# Substitutions in a minibinder against a CheW-like domain-containing protein

The target is a CheW-like domain-containing protein.

Target sequence: MIEERTVAEDETETFVIFRLGDEEFGVDVMNIKEIAKLSTITRVPRSPDFIEGVINLRGCLATVINLRKRFGFVPKEIDSDSRIIIAESEGKAFGMLVDAATAVLRIPVSDIETTPEMVTTEISKEHLKGVGKVGDRLIILLDLKHVLAENENEIEEIKEVYK

Starting minibinder: PEVYKYLGIEISDLEFVNPNLIFSFVVQELEDLDWSDPKKEGDNYYGIAKRESDGTKYKLTVKVKDGEVYYTLEELQ

Folding the sequences together gives this model.
């Protein structure tokens, strides 16, 4: 029978998936440059607690934000699964320290709920793009533009010191 | 004889994803390797991997099939 493709088309968005604690998060793959292991972060003395430091990857300098600390999760010691997701938006690059980077998934737009109420306890709604449903998994989708904009001063000030 | 090795990472079929991202996922599951020059050709990703301990270079081929990731390494002279 028919069916049908919808009038709005079979549109999907693609996300890099990572974990903080027991929760899965996604960020738009179009803003992600690569995933790095935590081999050389240079600490920045007296920076805010959520700034892990600065990393240089192949000549690209990026301030690294500890997402657990930035979002109010219980801090965790960095381990062998920890990763830095290197992102760039509007020509500004930064890193996000996460517990693990686990997948790259295509999610149909029809499976993304843009006004979720049940996942707002620890993370402000302005940081959320929505929540994606993949099978039984609920994936919290972050809006990287808001994450960058909210921390832009710290990110850029630290880069100037380490030029 | 070369056989693609299964790498237990979940990656959906991706038309427009930066080859650097795919290689960074794959190589981070392999030890003692760095990578460069990744390109997508057809359904495969190709690039150079280099063993950090001795500088040996390999052609790294990554295949994504049905959401599963496979790879081979072929030594270059």
């Amino acid at each position: 029978m028919i069916e049908e493709r919808t009038v709005a088309e079979d549109e999907t968005e693609t996300f890099v998936i990572f974990r903080l604690g027991d929760e899965e998060f996604g960020v738009d793959v179009m803003n992600i440059k690569e995933i790095a292991k935590l081999s050389t972060i240079t600490r920045v003395p007296r920076s805010p607690d959520f700034i892990e430091g600065v990393i240089n990857l192949r000549g690209c300098l990026a301030t690294v934000i500890n997402l657990r600390k930035r979002f109010g999760f219980v801090p965790k010691e960095i381990d062998s699964d920890s990763r830095i997701i290197i992102a760039e938006s509007e020509g500004k690059a930064f890193g996000m320290l996460v517990d693990a980077a686990t997948a790259v998934l295509r999610i149909p737009v029809s499976d993304i709920e843009t006004t979720p109420e049940m996942v707002t306890t620890e993370i402000s709604k302005e940081h959320l793009k929505g929540v994606g449903k993949v099978g039984d998994r609920l994936i919290i989708l972050l809006d990287l533009k808001h994450v960058l904009a909210e921390n832009e001063n710290e990110i850029e000030e630290i880069k100037e010191v380490y030029k | 004889p070369e056989v693609y090795k299964y790498l237990g990472i979940e990656i959906s079929d991706l038309e427009f994803v930066n080859p650097n991202l795919i290689f960074s996922f794959v190589v981070q599951e392999l030890e003692d390797l760095d990578w460069s020059d990744p390109k997508k050709e057809g359904d495969n990703y190709y690039g150079i991997a280099k063993r950090e301990s001795d500088g040996t270079k390999y052609k790294l081929t990554v295949k994504v099939k049905d959401g599963e990731v496979y790879y081979t390494l072929e030594e270059l002279q």

Every structure and effect described here is a computed prediction, and none has been checked by experiment.

## Step 1: L21→V

L21→V leaves the binder's predicted hold on the target about as it is in the parent, the best design so far, which stays in place. In the binder's first helix, L21 lies against target I32, E34 and I35. The shorter valine reaches only I32, and binder S24 also loses touch with target E34. A smaller hydrophobic residue seems tolerable here, though it brings no gain.

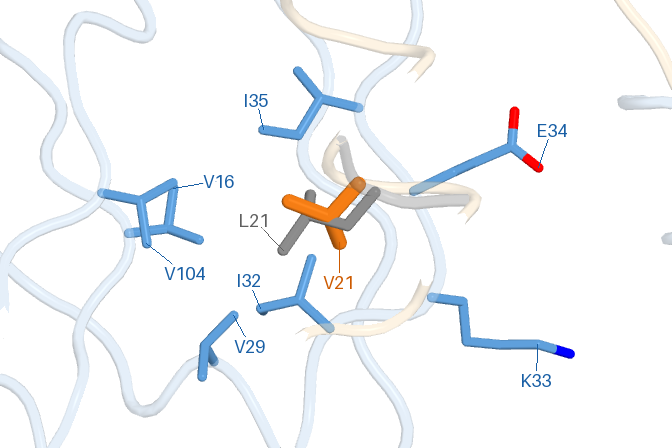
L21→V near target I32, E34 and I35, with the old side chain in gray, the new one in orange and target residues in blue. Throughout, dashed lines are the polar contacts of just the one model drawn; the text counts only contacts that most of the models share.

## Step 2: E10→Q and Q28→I

If you make E10→Q and Q28→I, predicted binding goes down, so the parent stays. Binder E10, in a loop, pairs its backbone with target V104, rests on L105 and forms a salt bridge with R137. Binder Q28, in the first helix, hydrogen-bonds to target K37 and R83. The variant has no reliable placement on the target. Losing the charge at 10 or the polar side chain at 28 could be responsible.

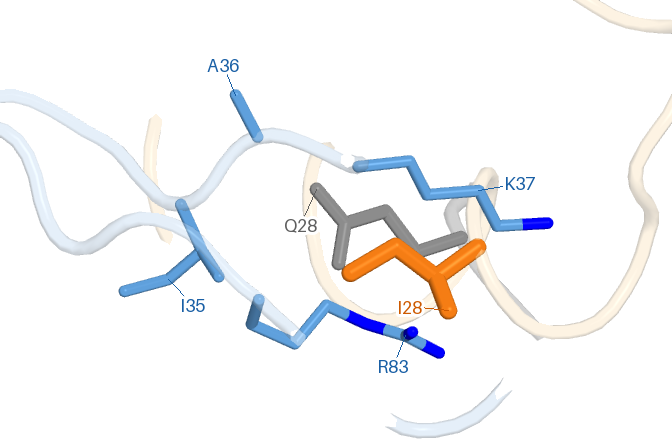
Q28→I near target K37 and R83, with the variant laid onto the parent's pose.

## Step 3: N18→T

With N18→T, the binder is predicted to bind far more avidly, and this variant becomes the parent. The loop residue hardly meets the target: asparagine grazes target I32 and K33, and threonine only K33.

The gains lie elsewhere. Binder E10 adds a backbone hydrogen bond to target T102, binder D13 meets target T14, and binder F16 meets target M30, although binder Q28 loses its hydrogen bond to target R83. The β-branched threonine may favor a loop shape that seats the preceding residues better.

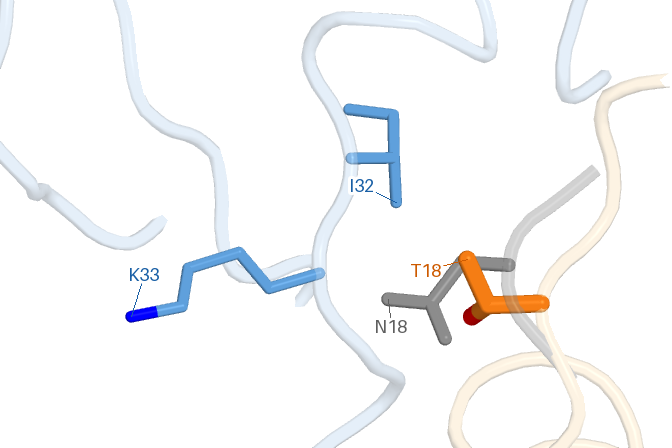
N18→T beside target I32 and K33.

## Step 4: L14→S and F16→K

Once L14→S and F16→K are introduced, the binder becomes a tighter one in the model, and both are carried forward. Both sit in a binder loop. Position 14 makes no lasting contact as leucine or serine. At 16, phenylalanine lies against target M30, whereas lysine lies against target T14. Binder Q28 loses a hydrogen bond to the backbone of target I35.

These contacts do not clearly explain the gain. Polar residues may suit a partly exposed loop, but neither substitution can be credited alone.

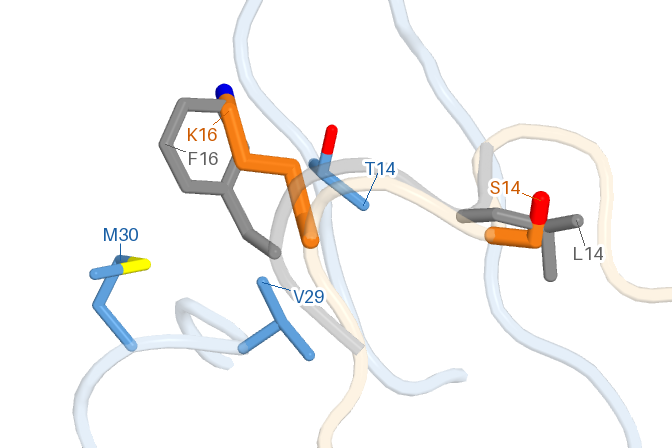
L14→S and F16→K with target T14, V29 and M30.

## Step 5: D13→Y and S24→Y

D13→Y with S24→Y leaves the predicted hold far looser than the parent's, and both are dropped. Binder D13, in the loop, hydrogen-bonds to target T14 and touches R106. Binder S24, in the first helix, sits against target E34 and I35 and hydrogen-bonds to the I35 backbone. The model finds no convincing complex for the variant. A serine so close to the target's main chain probably leaves little room for a ring, though the loss of aspartate may also matter.

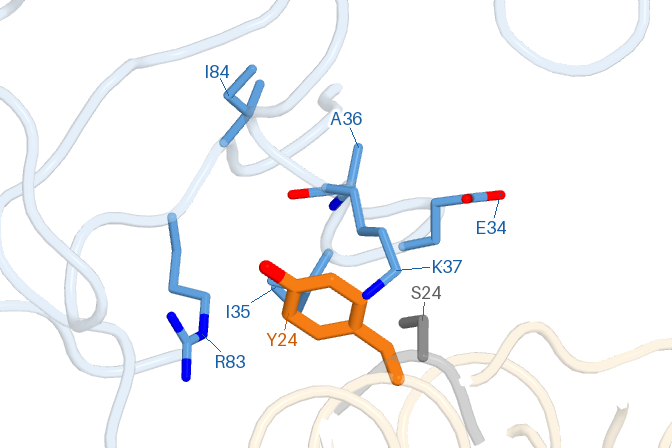
S24→Y near target E34, I35 and A36, with the variant laid onto the parent's pose.

## Step 6: E10→D and S24→R

If you make E10→D and S24→R, computed binding falls sharply, and the parent is kept. The variant's position on the target is uncertain. Aspartate preserves the charge at 10 but is less suited to extended backbone, which could disturb the pairing with target T102 and V104. Arginine at 24 puts a long side chain where serine fits against target I35. Either could contribute.

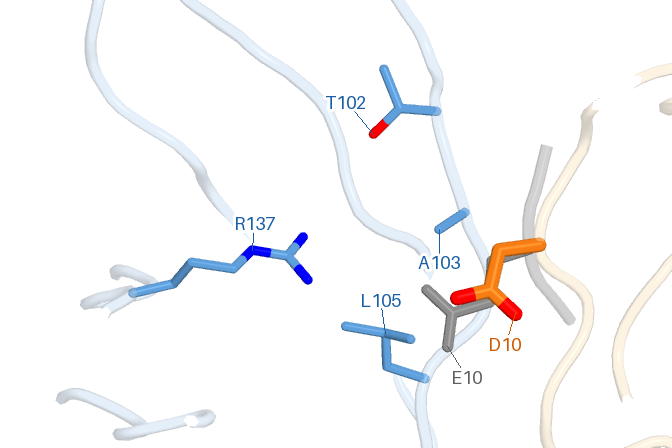
E10→D near target T102, A103, L105 and R137.

## Step 7: F25→Q

With F25→Q, the binder is expected to bind less avidly, so the parent stands. From the first helix, F25 covers a largely nonpolar patch formed by target V16, I35 and A101 through V104. Glutamine retains only I35, and binder L21 slips off target I32 and E34. Binder Q28 gains hydrogen bonds to target I35 and R83, and binder I9 reaches target A103, but these do not compensate. A polar amide is probably a poor cover for this patch.

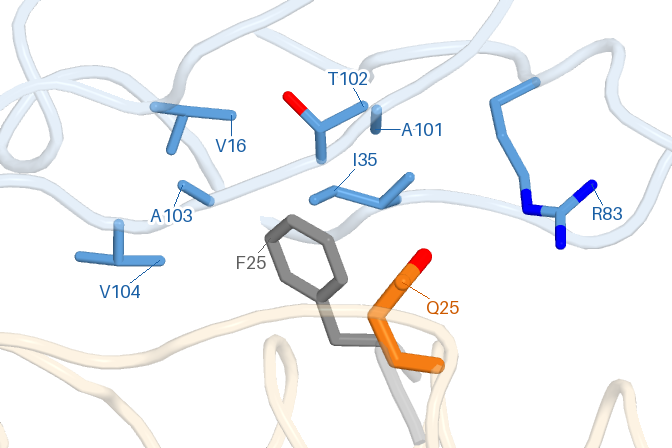
F25→Q among target V16, I35 and A101 through V104.

## Step 8: S24→P and Q28→T

Once S24→P and Q28→T are introduced, the binder becomes a much weaker one by prediction, and neither is kept. Proline still touches target I35 but cannot make serine's hydrogen bond, and it tends to distort helices. Threonine only brushes target R83, whereas glutamine spans I35, K37 and R83. Binder F25 also loses target V16, and binder E29 loses its salt bridge with target R83. Together the substitutions appear to unseat this face of the helix.

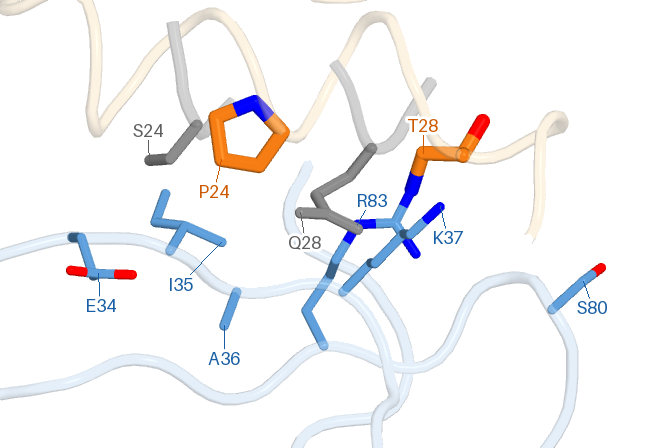
S24→P and Q28→T near target E34, I35, K37 and R83.

## Step 9: L21→F and F25→L

L21→F with F25→L loosens the modelled hold relative to the parent, which is retained. This exchange moves the aromatic ring one turn along the helix. F21 keeps leucine's partners and adds target V16 and V104, but L25 touches only target I35, giving up the stretch from A101 to V104. Binder Q28 also loses target K37. Extra bulk at 21 apparently does not replace reach from 25, although the two effects are not separated.

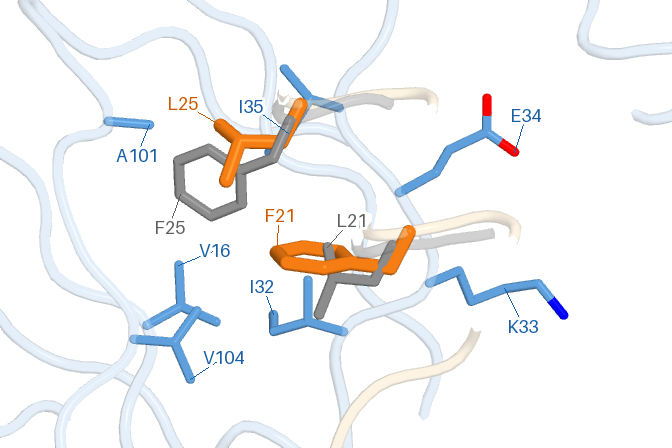
L21→F and F25→L near target V16, I32, I35 and V104.

## Step 10: L21→I and S24→A

If you make L21→I and S24→A, binding is predicted to go down, and the parent remains. Both new helix residues touch only target I35. Isoleucine gives up target I32 and E34, while alanine lacks the hydroxyl that bonds to the I35 backbone. Binder S12 also loses its hydrogen bond to target R106, though binder K16 gains one to target T14. Since valine at 21 is tolerated in step 1, the missing hydroxyl is a plausible cause, but it is not isolated.

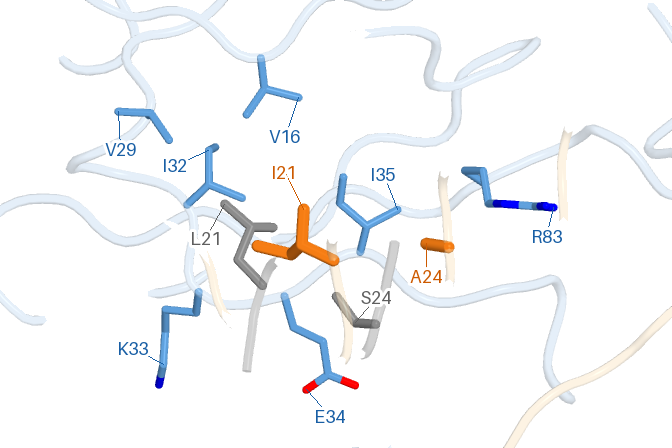
L21→I and S24→A beside target I32, E34 and I35.

## Step 11: L21→V and L33→N

With L21→V and L33→N, the model has the binder binding far less avidly, so both are discarded. V21 only skims target I32 and V104. Binder L33, in the first strand, makes a glancing contact with target K37 that asparagine does not maintain. Binder I11, S24 and F25 lose touch with target V104, E34 and V16, respectively, despite a new salt bridge from binder D34 to target R58.

L21→V alone is neutral in an earlier parent, which casts suspicion on L33→N or the combination. Leucine at 33 may help support the binder's fold.

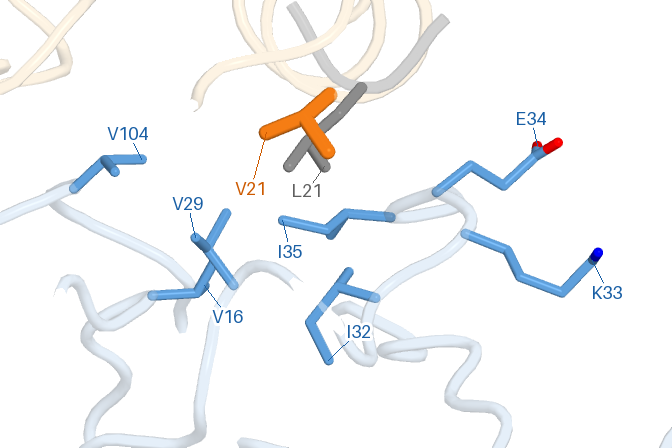
L21→V near target V16, I32, I35 and V104.

## Step 12: I11→V

Once I11→V is introduced, the binder is predicted to be neither appreciably tighter nor weaker, and the parent is unchanged. Both side chains rest on target V104 from the binder's loop, although in the variant binder L21 loses target I32. Valine preserves the branched, hydrophobic character that seems sufficient here.

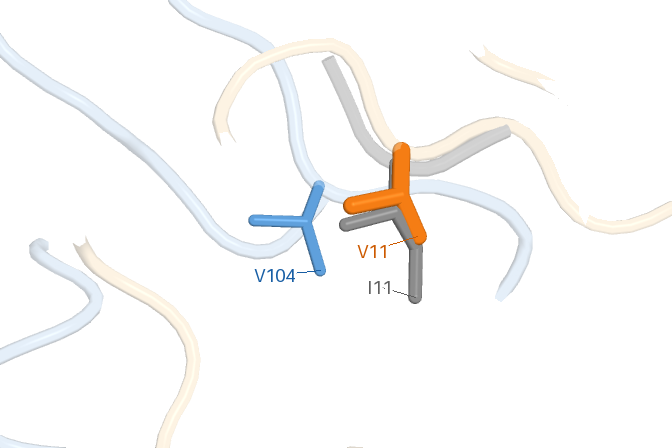
I11→V beside target V104.

## Step 13: L21→E

L21→E leaves the expected hold far looser than the parent's and is not adopted. The contacts of L21 with target I32, E34 and I35 give way to a complex the model cannot place with confidence. Glutamate would put a negative charge between nonpolar side chains and near the target's own acidic E34. Compared with valine in step 1, this suggests that charge is more harmful here than a modest loss of size.

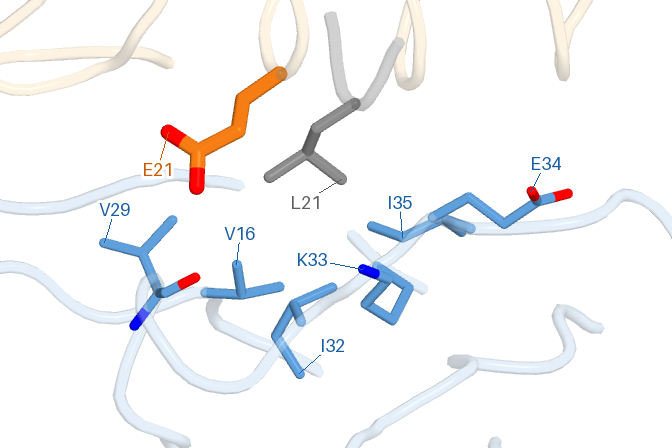
L21→E near target I32, E34 and I35.

## Step 14: I9→N and I11→G

If you make I9→N and I11→G, predicted binding drops steeply, and the parent stays. In the parent's loop, I9 lightly touches target T102 and I11 rests on target V104. Neither replacement keeps a stable contact, and the binder shifts. Binder E10 and S12 lose their backbone hydrogen bonds to target V104, and new contacts with target V16, M30 and R83 do not make up for the damage. The isoleucines probably help hold this segment extended, whereas asparagine and glycine favor turns and flexibility.

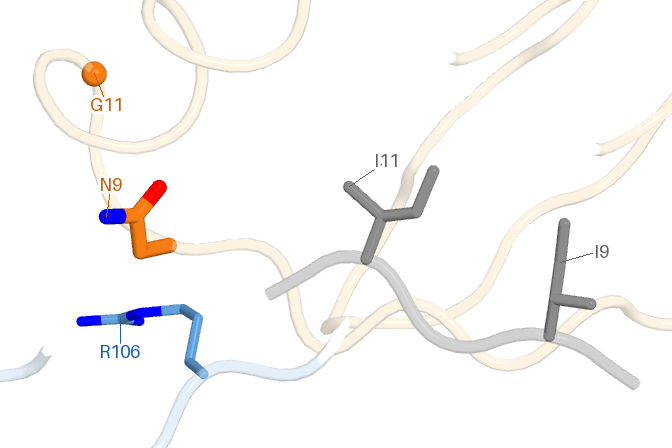
I9→N and I11→G with target R106, showing the old binder laid onto the new pose.

## Step 15: S24→H

With S24→H, the binder is computed to bind far less avidly, so serine stays. No dependable pose emerges once histidine replaces the helix residue that sits against target E34 and bonds to the I35 backbone. This substitution isolates position 24. It supports the inference from the tyrosine, arginine, proline and alanine variants that the site needs both small size and a well-placed hydrogen bond.

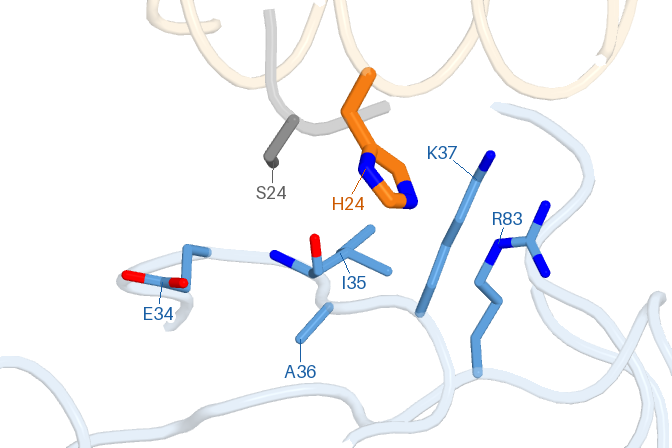
S24→H near target E34, I35 and A36.

## Step 16: E10→Q and I11→V

Once E10→Q and I11→V are introduced, modelled affinity is about the same, and the parent is kept. Q10 preserves the loop's backbone bonds to target T102 and V104 but leaves L105, while V11 stays on V104. Binder I9 gains target A103 and binder Q28 bonds to target I35, while binder F25 loses target V16, T102 and A103. The charge at 10 appears dispensable in this parent, which points tentatively to Q28→I as the problem in step 2.

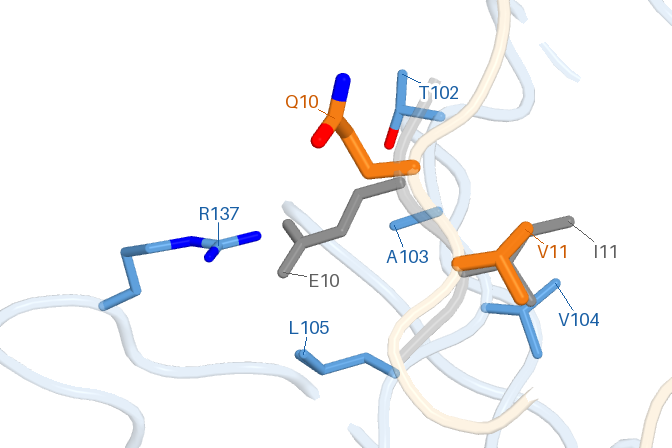
E10→Q and I11→V along target T102 through L105, with R137.

## Step 17: S12→Q and F25→M

S12→Q with F25→M tightens the predicted hold relative to the parent, and both are carried forward. In the loop, Q12 keeps the backbone pairing with target V104, the contact with L105 and the hydrogen bond to the R106 backbone. In the helix, M25 stays on target T102, A103 and V104 but gives up V16, I35 and A101. Binder D13 and K16 stop resting against target T14, and binder V17 leaves target V104.

The thinner set of contacts does not explain the gain, and neither substitution is tested alone. Methionine does keep a nonpolar reach to target T102 through V104, which glutamine and leucine at 25 both lose.

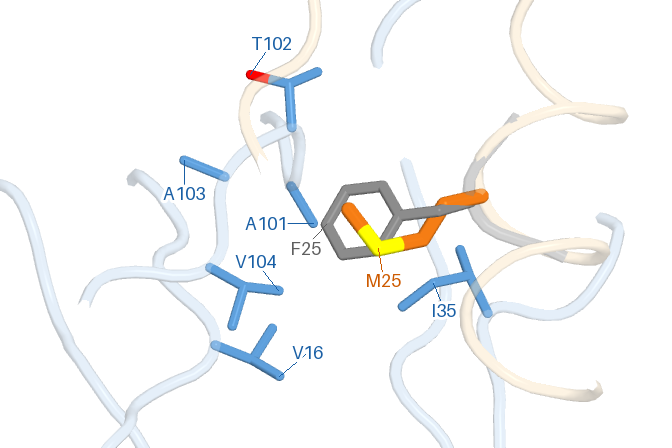
F25→M among target V16, I35 and A101 through V104.

## The resulting design

The best design overall carries S12→Q, L14→S, F16→K, N18→T and F25→M. It is predicted to bind far better than the starting minibinder, with a confidently modelled interface.

Final sequence: PEVYKYLGIEIQDSEKVTPNLIFSMVVQELEDLDWSDPKKEGDNYYGIAKRESDGTKYKLTVKVKDGEVYYTLEELQ

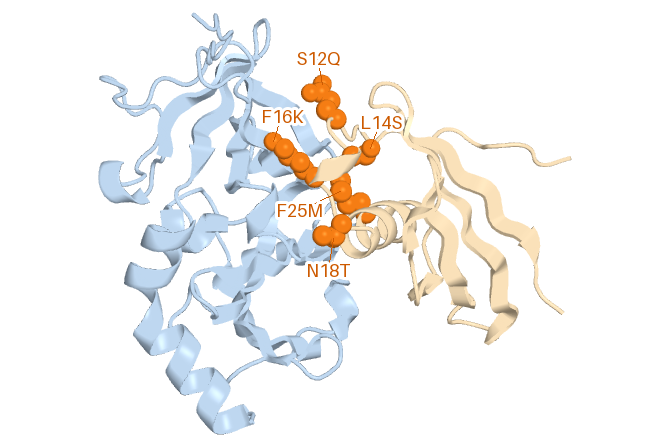
The whole final complex, with the target in pale blue, the binder in pale orange and side chains that differ from the start as orange spheres.

## What this target wants from a binder

The predictions favor an extended segment at binder positions 9 to 13, pairing its backbone with target T102 and V104. Position 11 suits isoleucine or valine, and glutamine is acceptable at 10 and 12. Binder D13 ties the segment to target T14 and R106. In the following loop, threonine is favored at 18, and so is the pairing of serine at 14 with lysine at 16.

In the first helix, the predictions favor an aliphatic residue at 21 against target I32 and I35, and serine at 24 to bond with the I35 backbone. Position 25 calls for a nonpolar side chain that reaches target T102 through V104, such as phenylalanine or, alongside Q12, methionine. Binder Q28 and E29 meet target R83, while binder Q28, L33 and E52 meet target K37.

The clearest things to avoid are negative charge at 21, bulk at 24 and a polar residue at 25. On the evidence of paired substitutions only, the predictions also disfavor replacing both I9 and I11 with turn-forming residues, placing a β-branched residue at 28, and putting asparagine at 33.